Antibody contacts on the Acinetobacter folate enzyme HPPK

The binder covered a surface formed by two helices, an exposed strand and nearby loops of 2-amino-4-hydroxy-6-hydroxymethyldihydropteridine diphosphokinase (HPPK) from Acinetobacter. It was an antibody Fv, numbered here sequentially along each chain. Structures and effects on binding all came from a prediction model, so they are plausible estimates and were never measured.

Target sequence: MNATVTCYLLALASNQQPHQYFQFARSALAQLGRVHWSKVYLIPCRDSIGADYWNAACLLESQLSAKQMQQWSKELEQQAGRIRPSHCITLDVDVIAWGNNLQQLNFNSRKMPLPLDVRIPLQDVGVKLQPQKIQHPYPCWNIDMLD

Starting design: VH: QVQLVQSGAEVKKPGSSVKVSCKASGGSLKFQFVSWVRQAPGQGLEWMGWILPFDSNTNYAQKFQGRVIITADESSNTAYMELNSLKSEDTAVYYCAKRTYSKESSSVYDYPLPLNIWGQGTMVTVSS VL: DIVLTQTPLSLPVSLGDQASISCRSSQSLLHSDGDSYLHWYLQKPGQSPKLLIYKASNRLSGVPDRFSGSGSGTDFTLKISRVEAEDLGVYFCSQDLVLSPVTFGAGTKLELK

Predicted structure:
């Protein structure tokens, strides 16, 4: 039986050394398959207590099952030294959805409804969550800024 | 740079088994797919399967299903390929190989390169 | 499985000749990202395969510019503008469109006349 690929929608966040931890995550995700990145956005912490977050999203084509992808994401966060609970997030990697292609994604109900800091970068990777583009004032950069 | 070093050549009798090791240095294999590819003398390359060491997930080519077992030992950073019920047509050089990552271009896309880090190969000779 | 057919199987040359090797795929290798996932390797005797060209036309860093790849979908060509002694060996095309299985062509032996 030939292996198949699954399309994963991932959300990334960091407000502690975010350049370092986004580089770490980018390098690790590229090992799993083909990645299409959003821009990186600088968005204030939702409750205004912590530092501003770097937020990004990506589509990953990978041979991992959904269960394996969730396990892998937790392992990556652990390698980044993530401490909970905290307003200091080295790396957060959430598996938002998966499916055979972009039009047939199954969204993780535990992550719904998606917050603004996830919905904004998702627009860059071809996911239509609402009929109109979200207006926002947040600075952003292409992922190659990590180079 | 990751390097892959394989165990030495082996001579085996038909019906026996062989287990070839592939030790990585310069980086962990934990979250990397490690493939095994063989080449009979004067012949082309055959992909046999892969392992992802962190959860020991494997995928085998149909031709080898039931005869090949690919494993990994995270603590020694080593992958293994075991081929059972050896026949004379299994005489080949066996390679472990892995992908590297794109450094070349792309502002929004990352992708693994095709198999680009190869072990030195292990000659397995099956003869009576 | 996706089958790759290489022609010719043997290509005798003189040093300085242009060489051209064809690879045809039984299925399109064009991905929705717009790239064709066809790659070229050189294997010298006693050595592991060495990647030269990835995704049809991209030279790996350190590969001389006399190597060029072209094609899309099902038909692909590797060209060597001026063959040097170090270019002799067996050339394989390979595909990994769905990451695995990886399949290889039978090889083209580039050898001196």

At the start, heavy CDR1 and CDR2 lay against the helix bearing target Gln68, Trp72 and Glu75. Heavy CDR3 ran along target Arg26 to Trp37, while the light chain met target Arg34, Gln63 and the N-terminus. Binder residues are marked heavy or light throughout. Each trial was made from, and compared with, the current lead, initially the starting design.

In trial 1, heavy p.Pro112Asp + light p.Ser100Thr was predicted to be strongly deleterious. Heavy Pro112 had rested against target Gly33 and Arg34, and light Ser100 had hydrogen-bonded to target Gln63. The model could not place the variant reliably, so its new contacts were unknown. Exchanging a rigid proline for a charged residue may have unsettled CDR3, though either replacement could have been responsible.

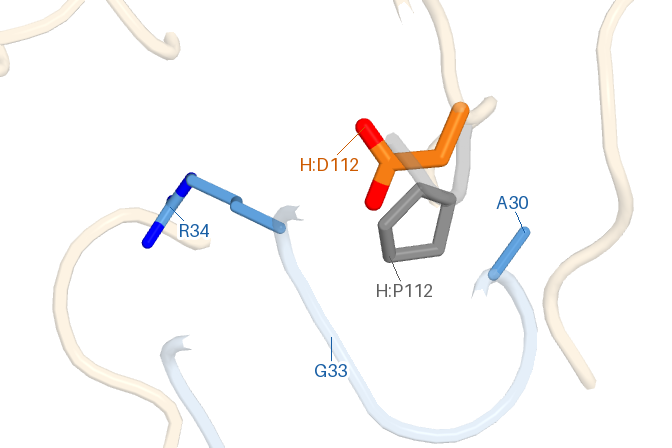
Heavy p.Pro112Asp laid onto the earlier design's pose near target Ala30, Gly33 and Arg34, with the old side chain gray, the new one orange and target residues blue. Throughout, dashed lines are the polar contacts of just the one model drawn; the text follows the consensus of the predictions, so the two can differ.

Trial 2, light p.Pro101Tyr, was expected to hurt binding badly. The proline had packed against target Asn2, whereas the tyrosine only grazed target Met1. Nearby, light Leu99 lost target Val5 and Gln63 and met Gly33 instead. This suggested that the proline had shaped light CDR3, and that new heavy-chain contacts with target Ser27 and Arg34 were poor compensation.

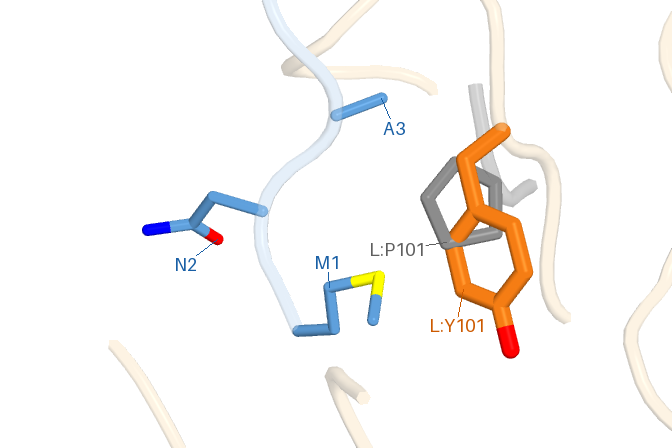
Light p.Pro101Tyr beside target Met1, Asn2 and Ala3.

With heavy p.Tyr109Trp + light p.Leu97Thr, trial 3 was predicted to bind worse. The larger ring at heavy 109 extended its packing from target His36 to Arg34 and Val35. However, light Thr97 made no stable contact, where the leucine's backbone had hydrogen-bonded to target Arg34. Heavy Trp50 and Asn57 also lost their packing on target Gln63 and Gln68. Those losses may have outweighed the broader aromatic contact.

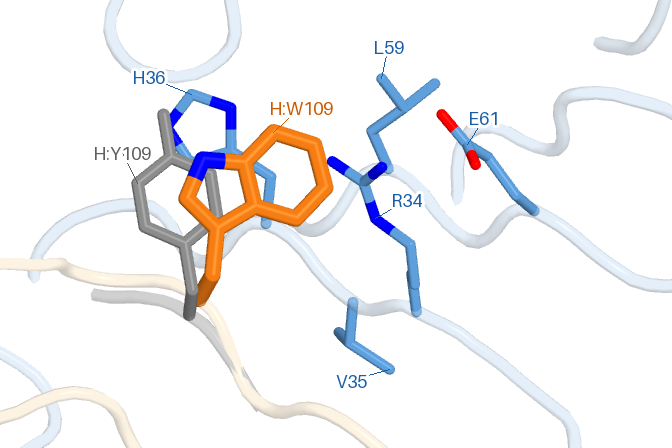
Heavy p.Tyr109Trp with target Arg34, Val35, His36, Leu59 and Glu61.

Trial 4 combined heavy p.Leu52Val + light p.Leu97Phe and was far less likely to bind, by the model. Heavy Leu52 had packed against target Leu64, and light Leu97 had supplied the backbone bond to target Arg34. No dependable complex emerged. A shorter valine might have fallen short of its hydrophobic partner, or phenylalanine might have displaced the light loop.

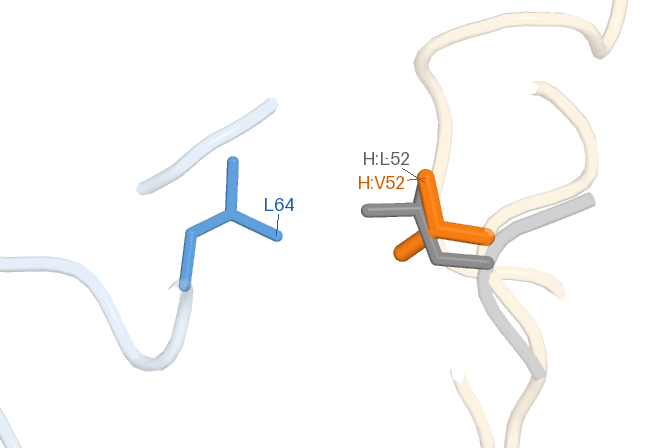
Heavy p.Leu52Val and target Leu64.

Heavy p.Val108Asn, in trial 5, was predicted to strengthen binding. The backbone hydrogen bond to target Trp37 persisted, while packing moved from target His36 to Trp37 itself. Valine branches close to the backbone, and removing that branch may have let the loop settle better along the strand. This variant became the current lead.

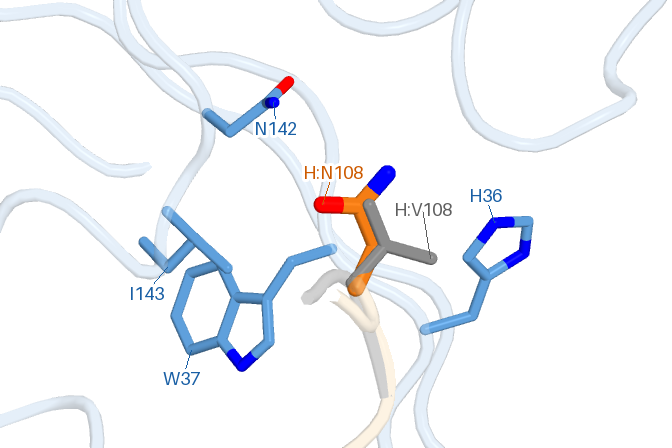
Heavy p.Val108Asn among target His36, Trp37, Asn142 and Ile143.

For trial 6, heavy p.Phe54Ile + heavy p.Pro112Lys, the model predicted much worse binding. Heavy Phe54 had covered target Gln71, Trp72 and Glu75, and heavy Pro112 had sat against target Gly33 and Arg34. The variant had no trustworthy placement. Losing an aromatic face on the helix and putting a positive charge near an arginine were both plausible costs.

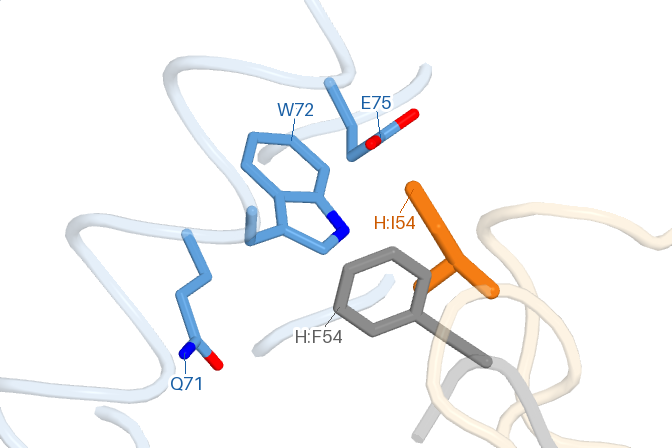
Heavy p.Phe54Ile near target Gln71, Trp72 and Glu75.

In trial 7, heavy p.Tyr109Arg + light p.Val98Phe was predicted to be beneficial. Arginine packed on target His36 as tyrosine had, so that contact did not require an aromatic ring. Light Val98 had touched target Asn2, whereas phenylalanine reached the nonpolar Ala3 and Val5. Heavy Asn108 also picked up target Ile143. Better hydrophobic coverage was a reasonable explanation, although neither replacement was tested alone. Both were carried into the current lead.

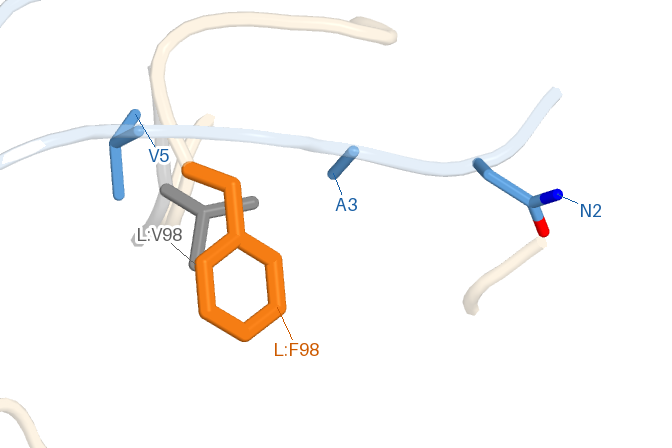
Light p.Val98Phe beside target Asn2, Ala3 and Val5.

Trial 8, heavy p.Tyr101Trp + heavy p.Asn108Phe, was expected to help. Heavy Tyr101 had packed on target Ala30 and Gln31. Tryptophan kept these, stretched along the helix to target Arg26 and Ser27, and hydrogen-bonded to Ser27, as suits a broad ring with a donor nitrogen. Heavy Phe108 kept the backbone bond to target Trp37 but exchanged packing on Trp37 and Ile143 for Asn142.

Elsewhere, heavy Ser105 gained a hydrogen bond to target Asp144 and heavy Asp110 reached target Ala30, while heavy Tyr111 lost its packing on target Arg34. The benefit could not be divided between the replacements, and the current lead took both.

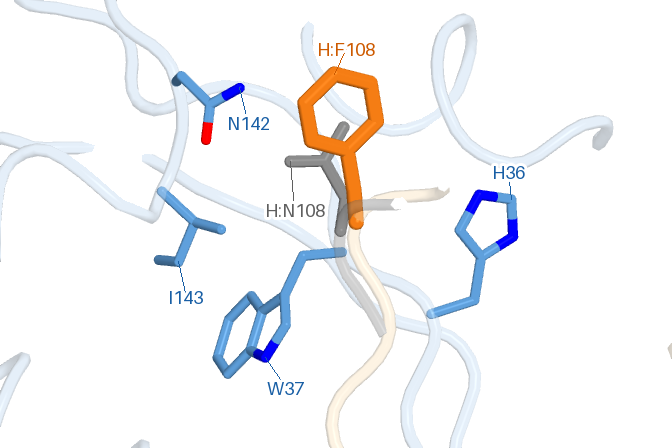
Heavy p.Asn108Phe with target His36, Trp37, Asn142 and Ile143.

Heavy p.Asp55Arg + light p.Tyr37Arg, in trial 9, was predicted to weaken binding greatly. Heavy Asp55 had only brushed target Gln68 and Gln71, and its replacement packed on Gln71. Light Arg37 still lay against target Arg34, as the tyrosine had, but now brought like charges together. Heavy Trp101 also lost target Arg26 and Ser27. Repulsion was a plausible contributor, though it was not isolated.

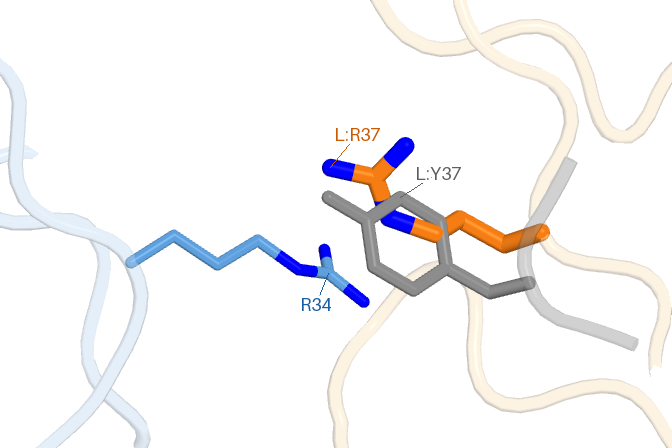
Light p.Tyr37Arg next to target Arg34.

Trial 10 introduced heavy p.Tyr111Ile + light p.Tyr37Asp, which was predicted to be severely deleterious. Heavy Tyr111 had made only glancing contact with target Ala30, Gly33 and Arg34, while light Tyr37 had packed on Arg34. The model found no convincing arrangement for the variant. With both charges at light 37 faring poorly, the tyrosine ring may have mattered more than charge, although each trial included another replacement.

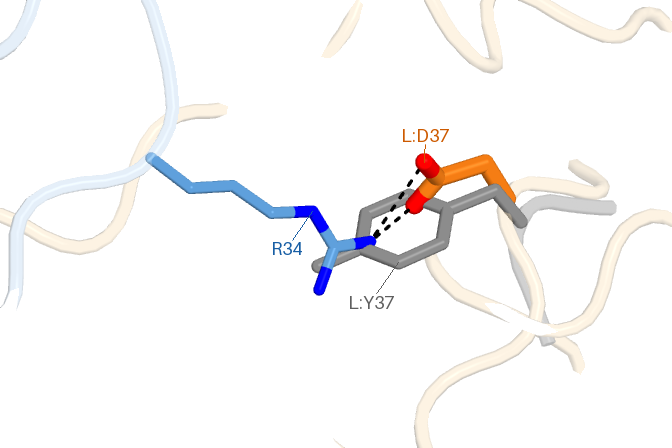
Light p.Tyr37Asp and target Arg34.

The trial 11 variant, heavy p.Asn59Arg + light p.Leu99Pro, was much less likely to bind, by the model. Heavy 59 went from no lasting contact to skimming target Ala3 and Gln63. Light Leu99 had nestled among target Val5, Arg34 and Gln63, but proline kept only a faint touch on Gln63. Hydrogen bonds from heavy Gln32 to target Gln31 and heavy Ser105 to target Asp144 disappeared too. New light CDR3 contacts with target Asn2 and Ala3 apparently could not offset these losses.

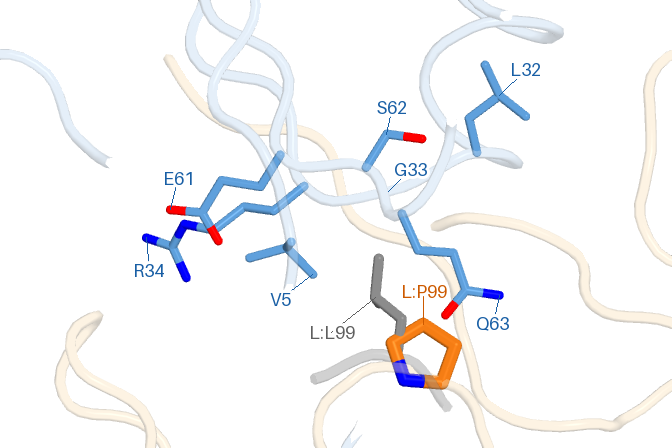
Light p.Leu99Pro near target Val5, Arg34 and Gln63.

In trial 12, heavy p.Phe31Ile + heavy p.Asn57Asp was predicted to be about neutral. Isoleucine retained the phenylalanine's packing on target Trp72 and Glu75, gave up Gln79 and added a backbone hydrogen bond to Trp72. Aspartate preserved the asparagine's hydrogen bond to target Gln68, which heavy Asp55 now bonded as well. The main roles of both positions seemed to survive, and the current lead was unchanged.

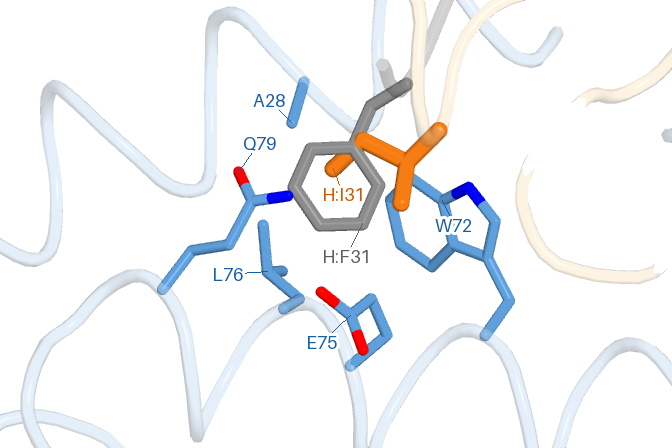
Heavy p.Phe31Ile beside target Trp72, Glu75, Leu76 and Gln79.

Trial 13, heavy p.Pro112Tyr + light p.Ser100Leu, was predicted to bind far worse. The proline had fitted against target Gly33 and Arg34, and the serine had bonded to target Gln63 through both backbone and side chain. The variant could not be positioned with confidence. Tyrosine may have been too bulky for the site, and leucine lacked the serine's hydroxyl.

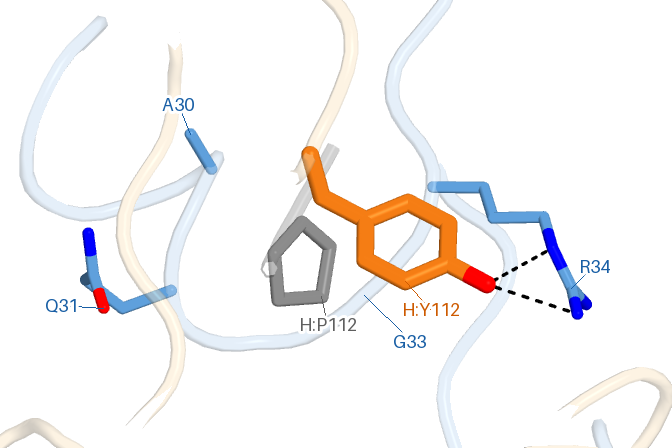
Heavy p.Pro112Tyr near target Ala30, Gln31, Gly33 and Arg34.

Heavy p.Phe31Tyr + heavy p.Lys98Ser, in trial 14, was expected to hurt considerably. The tyrosine formed hydrogen bonds to target Glu75 and Gln79 but lost the packing on Trp72 that both phenylalanine and isoleucine had made. Heavy Lys98 had only just reached target Gln31, and serine held no contact. Target Gln31 also lost its bond to heavy Gln32 and its packing with heavy Trp101. The hydroxyl may have drawn the ring away from target Trp72, or the lysine may have supported the surrounding loops.

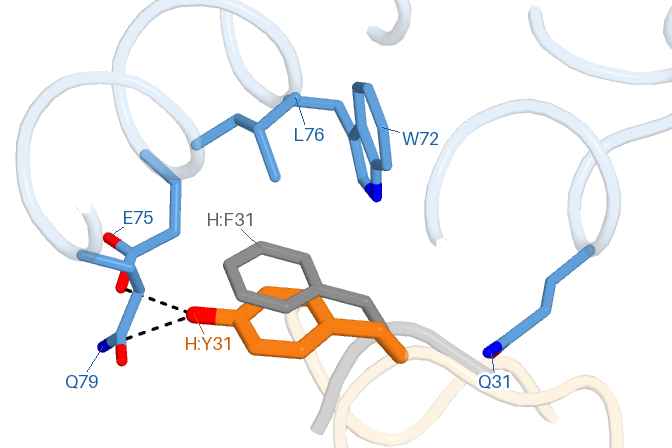
Heavy p.Phe31Tyr with target Gln31, Trp72, Glu75, Leu76 and Gln79.

In trial 15, heavy p.Pro112Asn + light p.Phe98Tyr was predicted to weaken binding sharply. Both replacements put polar groups where nonpolar side chains had packed, heavy Pro112 on target Gly33 and Arg34, and light Phe98 on target Ala3 and Val5. Again no reliable complex resulted. Acidic, basic, aromatic and amide residues at heavy 112 had all shared this result, pointing to the loss of proline itself, though always with a second replacement present.

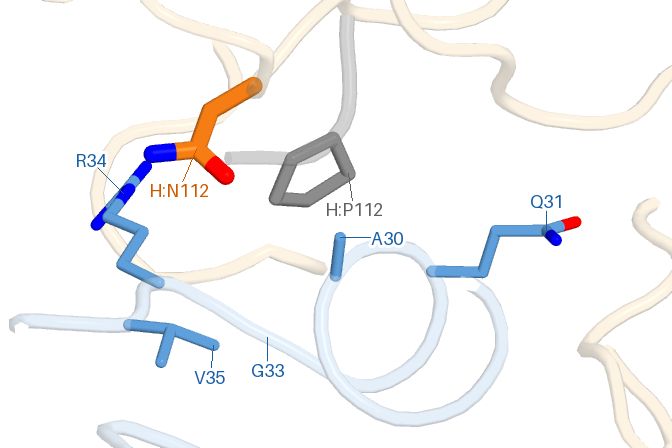
Heavy p.Pro112Asn laid onto the earlier design's pose near target Ala30, Gly33, Arg34 and Val35.

Trial 16, heavy p.Asp110Thr, was predicted to be deleterious. Threonine kept the packing on target Arg26 and Ala30, the backbone bond to Val35 and the hydrogen bond to Trp37. It could not reproduce the salt bridge to target Arg26, and heavy Ser105 also lost target Asp144. With so much else preserved, the negative charge appeared to be what was missed.

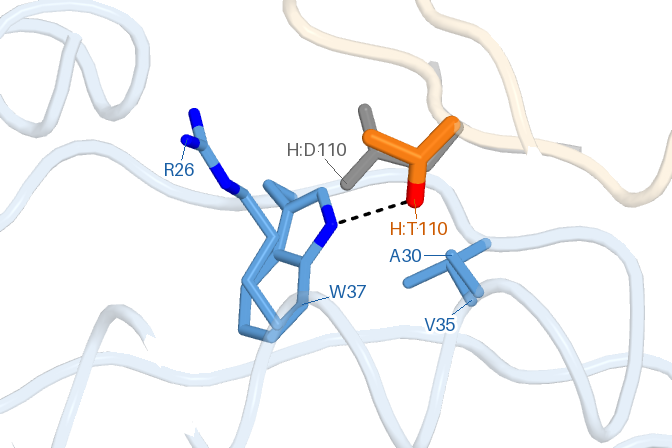
Heavy p.Asp110Thr among target Arg26, Ala30, Val35 and Trp37.

The best design overall was that of trial 8, carrying heavy p.Tyr101Trp + heavy p.Val108Phe + heavy p.Tyr109Arg + light p.Val98Phe relative to the start. It was predicted to bind far better than the starting design, with a confidently modelled interface.

Final design: VH: QVQLVQSGAEVKKPGSSVKVSCKASGGSLKFQFVSWVRQAPGQGLEWMGWILPFDSNTNYAQKFQGRVIITADESSNTAYMELNSLKSEDTAVYYCAKRTWSKESSSFRDYPLPLNIWGQGTMVTVSS VL: DIVLTQTPLSLPVSLGDQASISCRSSQSLLHSDGDSYLHWYLQKPGQSPKLLIYKASNRLSGVPDRFSGSGSGTDFTLKISRVEAEDLGVYFCSQDLFLSPVTFGAGTKLELK

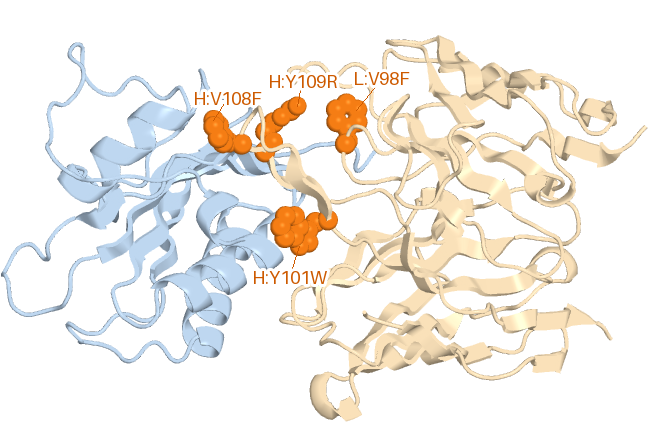
The whole final complex, with the target pale blue, the binder pale orange and side chains that differ from the start as orange spheres.

The predictions favored a heavy CDR3 that paired its backbone with target Val35 and Trp37, kept an acid at heavy 110 facing target Arg26, and retained heavy Pro112 against target Gly33 and Arg34. Heavy 108 did better with asparagine than valine. As parts of paired replacements, they also favored phenylalanine at heavy 108, tryptophan at heavy 101 along the helix, arginine at heavy 109 against target His36, and phenylalanine at light 98 over target Ala3 and Val5.

Around target Arg34, the preferred designs kept light Tyr37, Leu97 and Leu99, with light Ser100 bonding to target Gln63 and light Pro101 probably shaping the loop. Near the other helix they kept heavy Leu52 and Phe54, a nonpolar residue at heavy 31 against target Trp72, and a hydrogen-bonding partner for target Gln68 at heavy 57. The model's results argued against replacing either proline, putting a charge at light 37, neutralizing heavy 110, or trading established packing for extra polar contacts. Of these cautions, only those for light 101 and heavy 110 rested on single replacements.